The target is an OmpA-like domain-containing protein from Hyphomicrobiales, possibly just one domain of it, and the binder is a 63-residue minibinder.

Target sequence: MNRTALALSAAILAASGALGHAQERLNDVTLINTLNVLDESTRIDVAALRKKAVDSVAANRGPDRSLREPLSMELDNLSQVTVEVQFKTGSAVIRPESFRAIGVIADSLRHPTLLQYTFLIVGHTDAVGDRKSNLALSEKRAAAVRQALVTTFGIEPGRIQSVGLGEEQLQVRTLGGSSTNRRVQVVNIGRFK

Starting binder: MSEEKLDKVYKKAIKLMKKRDIAFANLTKEEFIEFGEGIMESGPNSSIARVFLEILKEALKEL

The two are predicted to dock like this:
């Protein structure tokens, strides 16, 4: 039996549940616990955060402005995880291997412990390139991850928002390329109403 | 499964995924096969497995 026939047969067998690997290697518990920390005193206005990012790009003419202060200290203090999402270079096209990680996020968001919350997908770039272009790219990337959660994995649209912050909220204060800064985060922003 | 039958399954699956607005509908044939192999590692109850295997099951019916 060639590899192709074996892979397809195995997928059909897995769909029937014959392999019984439903609880295999769960990072879900860690994700659920990490995202379940509620800071009732902290609120994020996503529209205001987006405007802050736009204004920061428009007002800052020097290369060092993005290293001075974060746009939102509240954002950094909220419960959050980095999603392992890769994109095709310079685009918002999610690479196929990343949909497993997005699916794990979707599974966590369906857990009863988290059903009461709204989440924000935040896109970031490193400091390489044009700040305005990076802001736009990060917005498209965050929206693509949100859209995958909603349309592919069936998460209620009202539970997920997205925003791109480009290079305006660096995790590591560097103007060079940084895989640490090139990130997508899922942030608990409070109870879903 | 023959190579011809696999190709038909792949093409049907991609068409179904595009119709349903599934985010990973732009898979190459090689990526599609690798995706199926990865389902074995995720288990049948994961969201990714549910989505992919439902598509695959439907594509197989149309052969």
């Amino acid at each position: 039996m060639n590899r192709t026939a074996l892979a397809l047969s195995a997928a059909i067998l897995a769909a029937s549940g014959a392999l019984g690997h439903a609880q295999e290697r769960l990072n879900d518990v860690t994700l659920i616990n990490t995202l379940n920390v509620l800071d009732e005193s902290t609120r994020i206005d996503v529209a205001a955060l987006r405007k802050k990012a736009v204004d920061s790009v428009a007002a800052n003419r020097g290369p060092d402005r993005s290293l001075r202060e974060p746009l939102s200290m509240e954002l950094d203090n909220l419960s959050q995880v980095t999603v392992e999402v890769q994109f095709k270079t310079g685009s918002a096209v999610i690479r196929p291997e990343s949909f497993r990680a997005i699916g794990v996020i979707a599974d966590s968001l369906r857990h009863p412990t988290l059903l009461q919350y709204t989440f924000l997908i935040v896109g970031h770039t490193d400091a390489v390139g044009d700040r305005k272009s990076n802001l736009a790219l990060s917005e498209k990337r965050a929206a693509a991850v949100r859209q995958a959660l909603v349309t592919t994995f069936g998460i209620e649209p009202g539970r997920i928002q997205s925003v791109g912050l480009g290079e305006e909220q660096l995790q590591v204060r560097t103007l060079g390329g940084s895989s640490t800064n090139r990130r997508v985060q899922v942030v608990n922003i409070g109870r879903f109403k | 499964m023959s190579e011809e039958k696999l190709d038909k399954v792949y093409k049907k699956a991609i068409k179904l995924m595009k119709k349903r607005d599934i985010a990973f509908a732009n898979l190459t044939k090689e990526e599609f096969i690798e995706f199926g192999e990865g389902i074995m590692e995720s288990g049948p109850n994961s969201s990714i497995a549910r989505v992919f295997l439902e598509i695959l099951k439907e594509a197989l019916k149309e052969l």

The site is largely helical, with the target's Pro96, Phe99, Ala148, Thr152 and Phe153 offering packing surface beside the charged Arg100, Asp107 and Arg110. The starting binder also touches the target's N-terminal stretch. All structures and binding outcomes here come from modelling, not measurement. Mutations are always in the binder, and the baseline is the best design so far.

## Candidate 1: positions 6 and 51

With Leu6Lys and Val51Leu, predicted affinity falls. In the baseline, Leu6 rests on the target's Thr4 and Leu8, and Val51 on its Phe153. The variant cannot be placed reliably, so we cannot tell whether the new charge or the extra bulk is responsible.

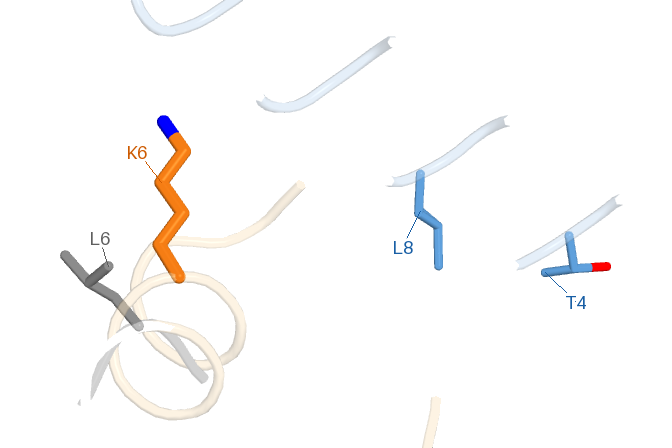
Leu6Lys near the target's Thr4 and Leu8, with the old side chain gray, the new one orange and target residues blue. Throughout, dashed lines are the polar contacts of just the one model drawn; the description keeps to bonds found in a majority of the models.

## Candidate 2: position 23

The model estimates that Ala23Ile greatly boosts binding, and it becomes the baseline. This loop residue keeps its backbone hydrogen bond to the target's Thr152 and its contacts with Phe99 and Ala148, and now packs against Thr152 too. The larger branched side chain probably fills space that alanine leaves empty.

The binder also shifts. Its Asp21 gains a hydrogen bond to the target's Gln147 and packing on Thr151, and its Leu27 reaches Phe99. Meanwhile its Phe24 leaves Thr152, and its Glu31 and Phe35 leave Pro96.

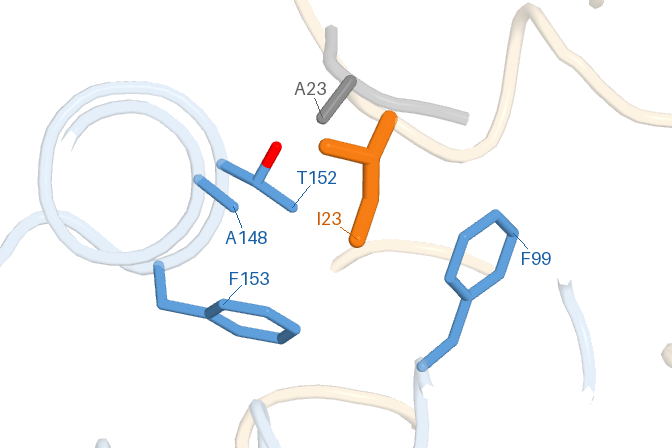
Ala23Ile with the target's Phe99, Ala148, Thr152 and Phe153.

## Candidate 3: position 6

The complex bearing Leu6Ile is likely about as tight as the baseline's, so the baseline stays. Leu6 touches the target's Thr4, while isoleucine finds no consistent partner, suggesting that this helix 1 contact is dispensable.

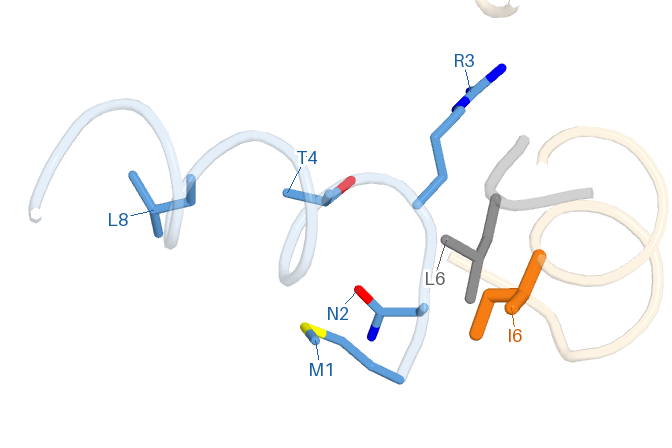
Leu6Ile beside the target's N-terminal residues, including Thr4 and Leu8.

## Candidate 4: positions 6 and 44

Against the baseline, Leu6Ile with Pro44Gly ranks lower for predicted binding. Position 6 again loses the target's Thr4, and loop position 44 stops grazing its His21. The binder shifts, and its Leu53 leaves the target's Ala11. Since Leu6Ile alone is neutral, suspicion falls on the glycine.

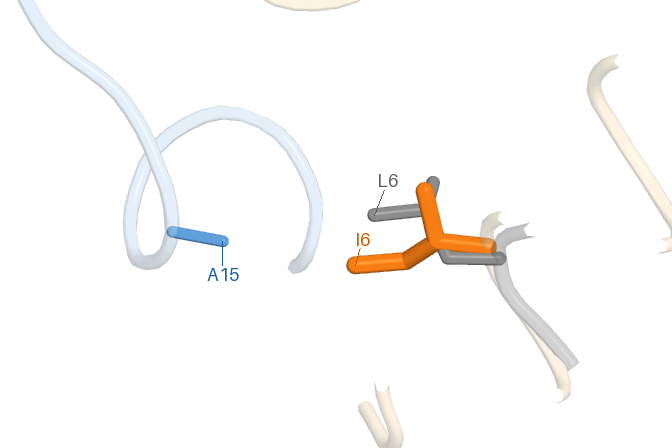
Leu6Ile near the target's Ala15, with the old binder laid onto the new pose.

## Candidate 5: positions 37 and 56

With Glu37Asp and Leu56Arg, predicted affinity rises, and both pass into the baseline. Glu37 in helix 2 lies against the target's Ala7, and Leu56 in helix 3 against its Leu8 and Ile12; neither replacement holds a contact. As the binder shifts, its Met40 and Leu53 also leave the target's Ala14 and Ala11. These losses don't explain the gain, and neither mutation can be credited alone, but the N-terminal packing appears expendable.

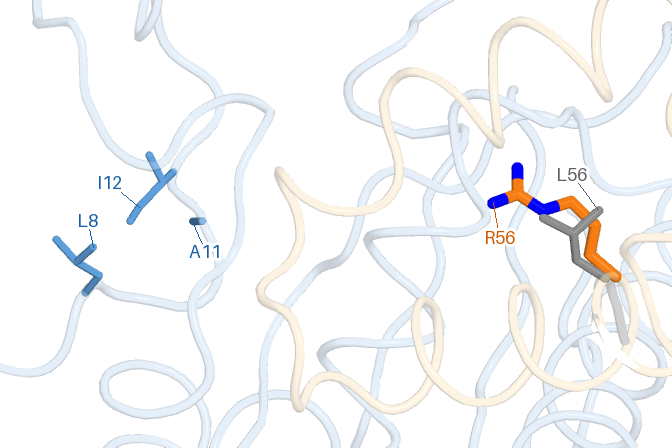
Leu56Arg with the target's Leu8, Ala11 and Ile12.

## Candidate 6: position 36

The model estimates that Gly36Ala sharply weakens binding. Neither residue has a lasting target contact, so the interface offers no explanation. Perhaps helix 2 has no room for a methyl group here within the binder's own fold.

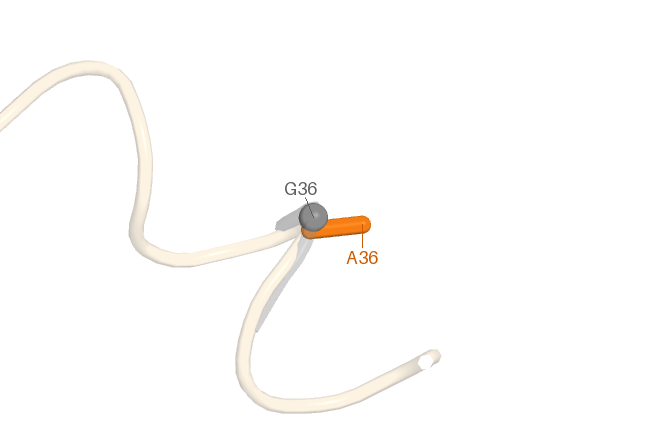
Gly36Ala, with the old binder laid onto the new pose and no target residue close enough to draw.

## Candidate 7: position 22

The Ile22Tyr complex is likely no tighter or looser, and the baseline stands. Tyrosine keeps isoleucine's contact with the target's Thr152 and adds Thr151, while the binder's Phe24 regains Thr152. This loop position accepts a ring, with no evident reward.

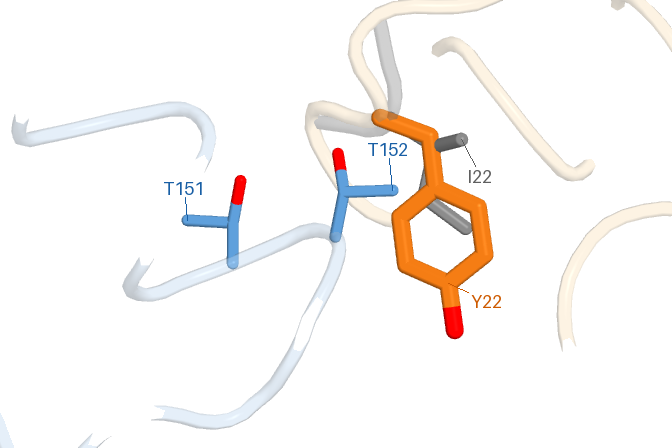
Ile22Tyr with the target's Thr151 and Thr152.

## Candidate 8: position 44

Pro44Gly on its own ranks below the baseline for predicted binding. Neither residue now engages the target, but the binder's nearby Ser42 loses its hydrogen bond to the target's Arg100. Proline restricts the backbone and glycine frees it, so Pro44 may hold this loop in a useful shape.

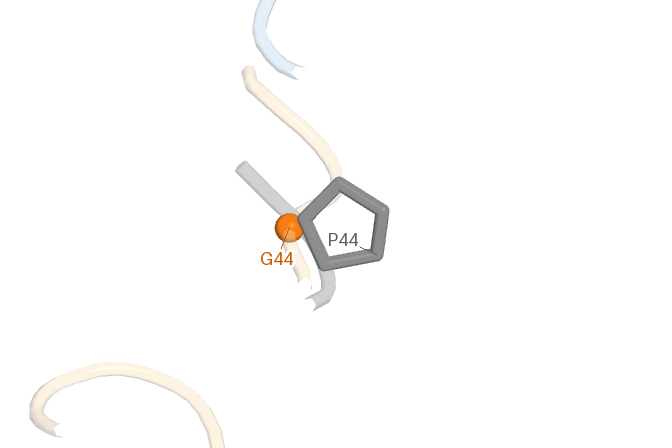
Pro44Gly, with the old binder laid onto the new pose and no target residue close enough to draw.

## Candidate 9: position 41

With Glu41Asp, predicted affinity holds steady, and the baseline is kept. Glu41 forms a salt bridge with the target's Arg25, which the shorter aspartate only brushes. The bridge seems to contribute little, though the negative charge remains in both designs.

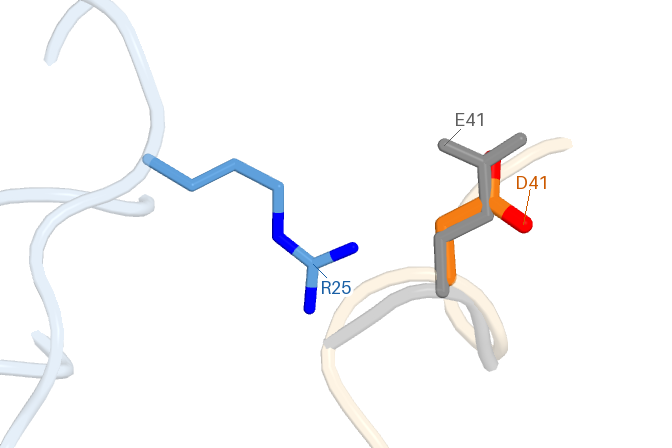
Glu41Asp with the target's Arg25.

## Candidate 10: position 24

The model estimates that Phe24Asp severely diminishes binding. Phe24 sits against the target's Phe99, and with aspartate no dependable binding mode emerges. Swapping an aromatic ring for a carboxylate probably removes packing and puts charge against a nonpolar surface.

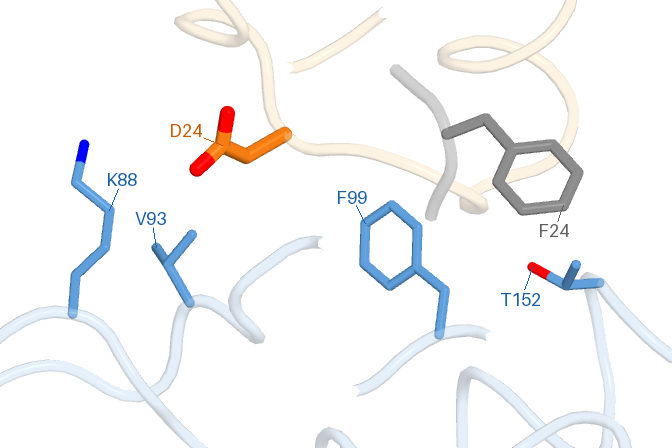
Phe24Asp laid onto the earlier pose, with the target's Lys88, Val93, Phe99 and Thr152.

## Candidate 11: positions 22 and 26

The complex bearing Ile22Asn and Asn26His is likely looser than the baseline's. Asn22 still meets the target's Thr152, and His26 settles on Val93, where Asn26 skims Val93, Ile94 and Phe99. The binder's Ile23 and Glu31 gain the target's Ile94 and Pro96, respectively, but its Asp21 loses packing on Thr151. A less hydrophobic position 22 could be the cost, although the mutations aren't separated.

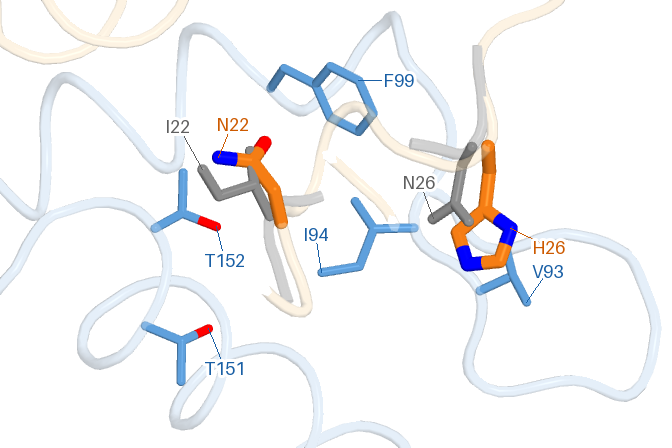
Ile22Asn and Asn26His with the target's Val93, Ile94, Phe99, Thr151 and Thr152.

## Candidate 12: position 47

Ser47Ala ranks level with the baseline for predicted binding and is not adopted. Alanine gives up the side-chain hydrogen bonds to the target's Asp107 and Arg110, but keeps the backbone bond to Asp107 and the packing on Phe153. The hydroxyl looks optional, perhaps because water serves those charged partners equally well.

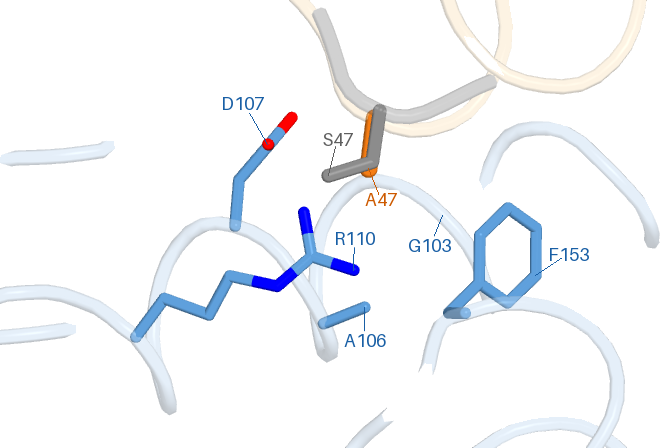
Ser47Ala with the target's Asp107, Arg110 and Phe153.

## Candidate 13: positions 46 and 47

With Ser46Pro and Ser47Ala, predicted affinity drops steeply. Ser46 only grazes the target's Asp107, whereas proline presses on it and Leu26. Ala47 again keeps its backbone bond and Phe153 contact, and adds Gly103. The binder shifts, its Tyr10 gaining the target's Leu8 and its Phe24 gaining Thr152 and Phe153, but its Phe35 and Ser42 both lose Arg100. Because Ser47Ala alone is tolerated, the proline probably distorts the approach to helix 3.

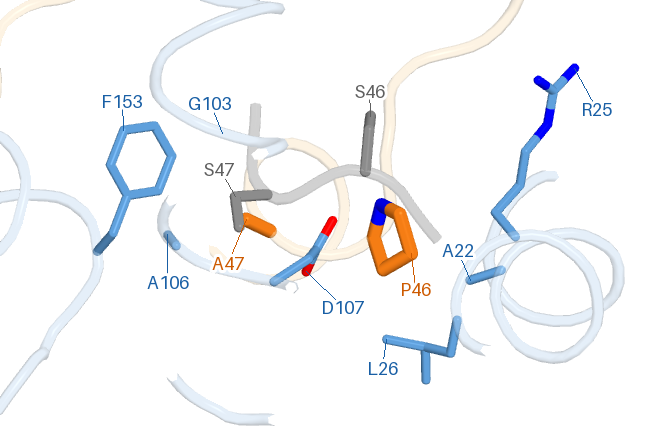
Ser46Pro and Ser47Ala near the target's Leu26, Gly103, Asp107 and Phe153, with the old binder laid onto the new pose.

## Candidate 14: position 26

The model estimates that Asn26Gln leaves binding essentially unchanged, so the baseline remains. The longer amide packs on the target's Phe99, replacing glancing contacts with Val93, Ile94 and Phe99. A polar group at this edge apparently gains little by reaching further.

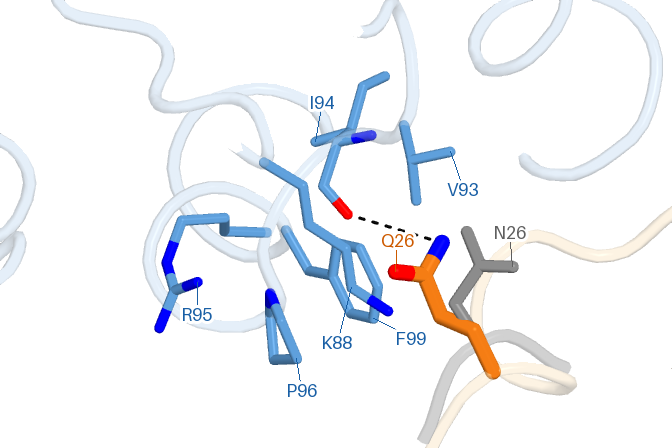
Asn26Gln with the target's Val93, Ile94 and Phe99.

## Candidate 15: position 48

The Ile48Met complex is likely looser than the baseline's. Ile48 in helix 3 spans the target's Phe99, Arg100 and Phe153, and methionine misses Phe153. The binder's Phe35 also loses Arg100, though its Phe24 gains Thr152. A compact branched side chain seems to fit here better than a flexible one.

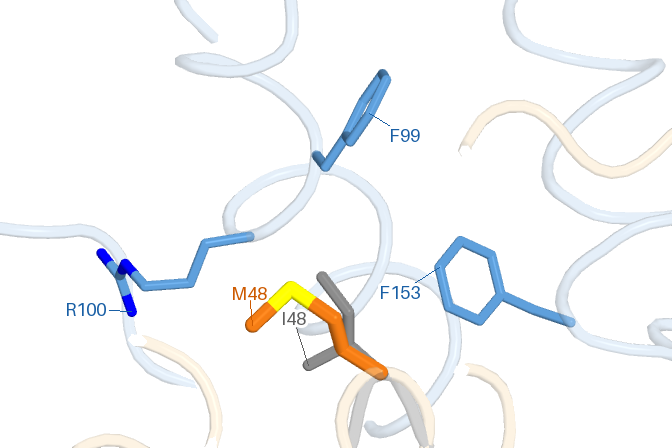
Ile48Met with the target's Phe99, Arg100 and Phe153.

## Candidate 16: position 35

Phe35Thr ranks far below the baseline for predicted binding. Phe35 in helix 2 lies against the target's Phe99 and Arg100, while threonine only just reaches Pro96. The binder's Ile48 loses Arg100 as well, so the ring probably both covers the target and supports neighbouring packing.

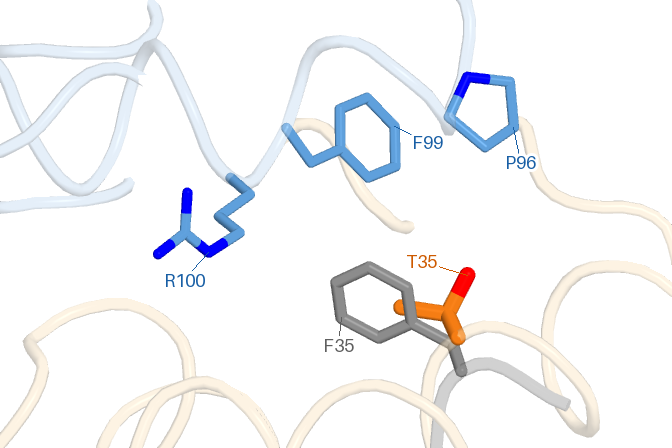
Phe35Thr with the target's Pro96, Phe99 and Arg100.

## Candidate 17: position 24

With Phe24Tyr, predicted affinity falls. The ring still meets the target's Phe99, and the binder's Ile23 gains Ile94, so the contacts don't account for the decline. Taken with Phe24Asp, it suggests that polar groups are unwelcome here.

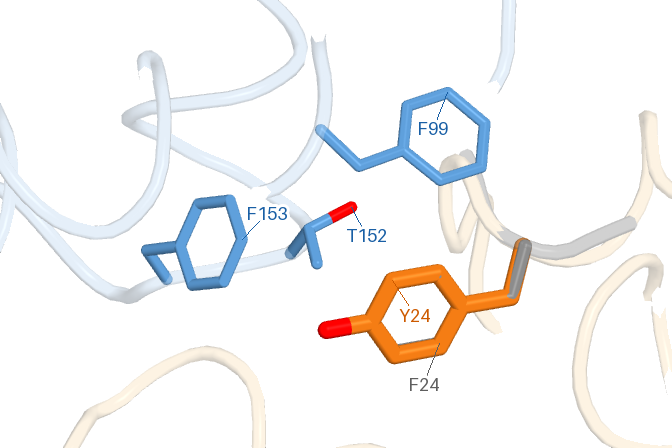
Phe24Tyr with the target's Phe99, Thr152 and Phe153.

## Candidate 18: positions 44 and 53

The model estimates that Pro44Gly with Leu53Ile greatly reduces binding. Neither position holds a target contact before or after, yet the binder's Ser42 and Phe35 both lose the target's Arg100. The drop exceeds that of Pro44Gly alone, so isoleucine may further disturb the fold, though it is never tested alone.

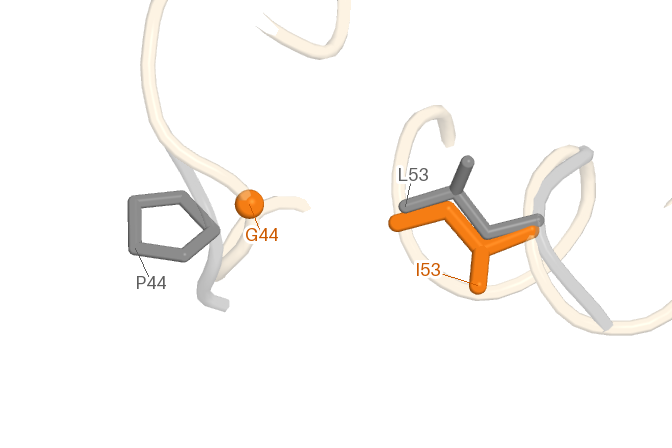
Pro44Gly and Leu53Ile, with the old binder laid onto the new pose and no target residue close enough to draw.

## What the target wants

The best design is candidate 5, carrying Ala23Ile, Glu37Asp and Leu56Arg. It is predicted to bind far better than the start, with a confidently modelled interface.

Final binder: MSEEKLDKVYKKAIKLMKKRDIIFANLTKEEFIEFGDGIMESGPNSSIARVFLEIRKEALKEL

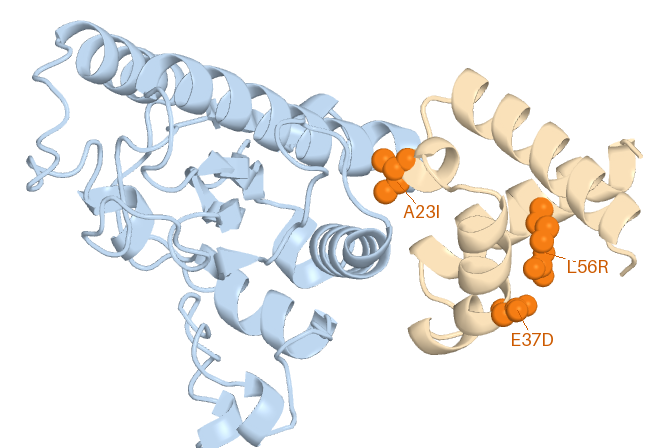
The final complex, with the target pale blue, the binder pale orange and the side chains that differ from the start as orange spheres.

The predictions favor a hydrophobic cluster around the target's Phe99: isoleucine at binder position 23, reaching Ala148 and Thr152; phenylalanine at 24 and 35; and isoleucine at 48, reaching Phe153. The binder's Leu27 also joins this cluster but is untested.

Around it, backbone hydrogen bonds from binder positions 21, 23 and 47 meet the target's Thr151, Thr152 and Asp107, while the binder's Asp21 bonds to Gln147 and its Ser42 to Arg100. The rim is more permissive, accepting tyrosine at 22, glutamine at 26, aspartate at 41 and alanine at 47 without predicted gain.

The predictions also favor keeping the binder's Gly36 and Pro44, although neither grips the target. They argue against polar groups at 24, a small residue at 35, methionine at 48 and probably proline at 46. Packing on the target's N-terminal stretch appears unnecessary, whereas every candidate that loses a baseline contact with its Arg100 is predicted to bind more weakly.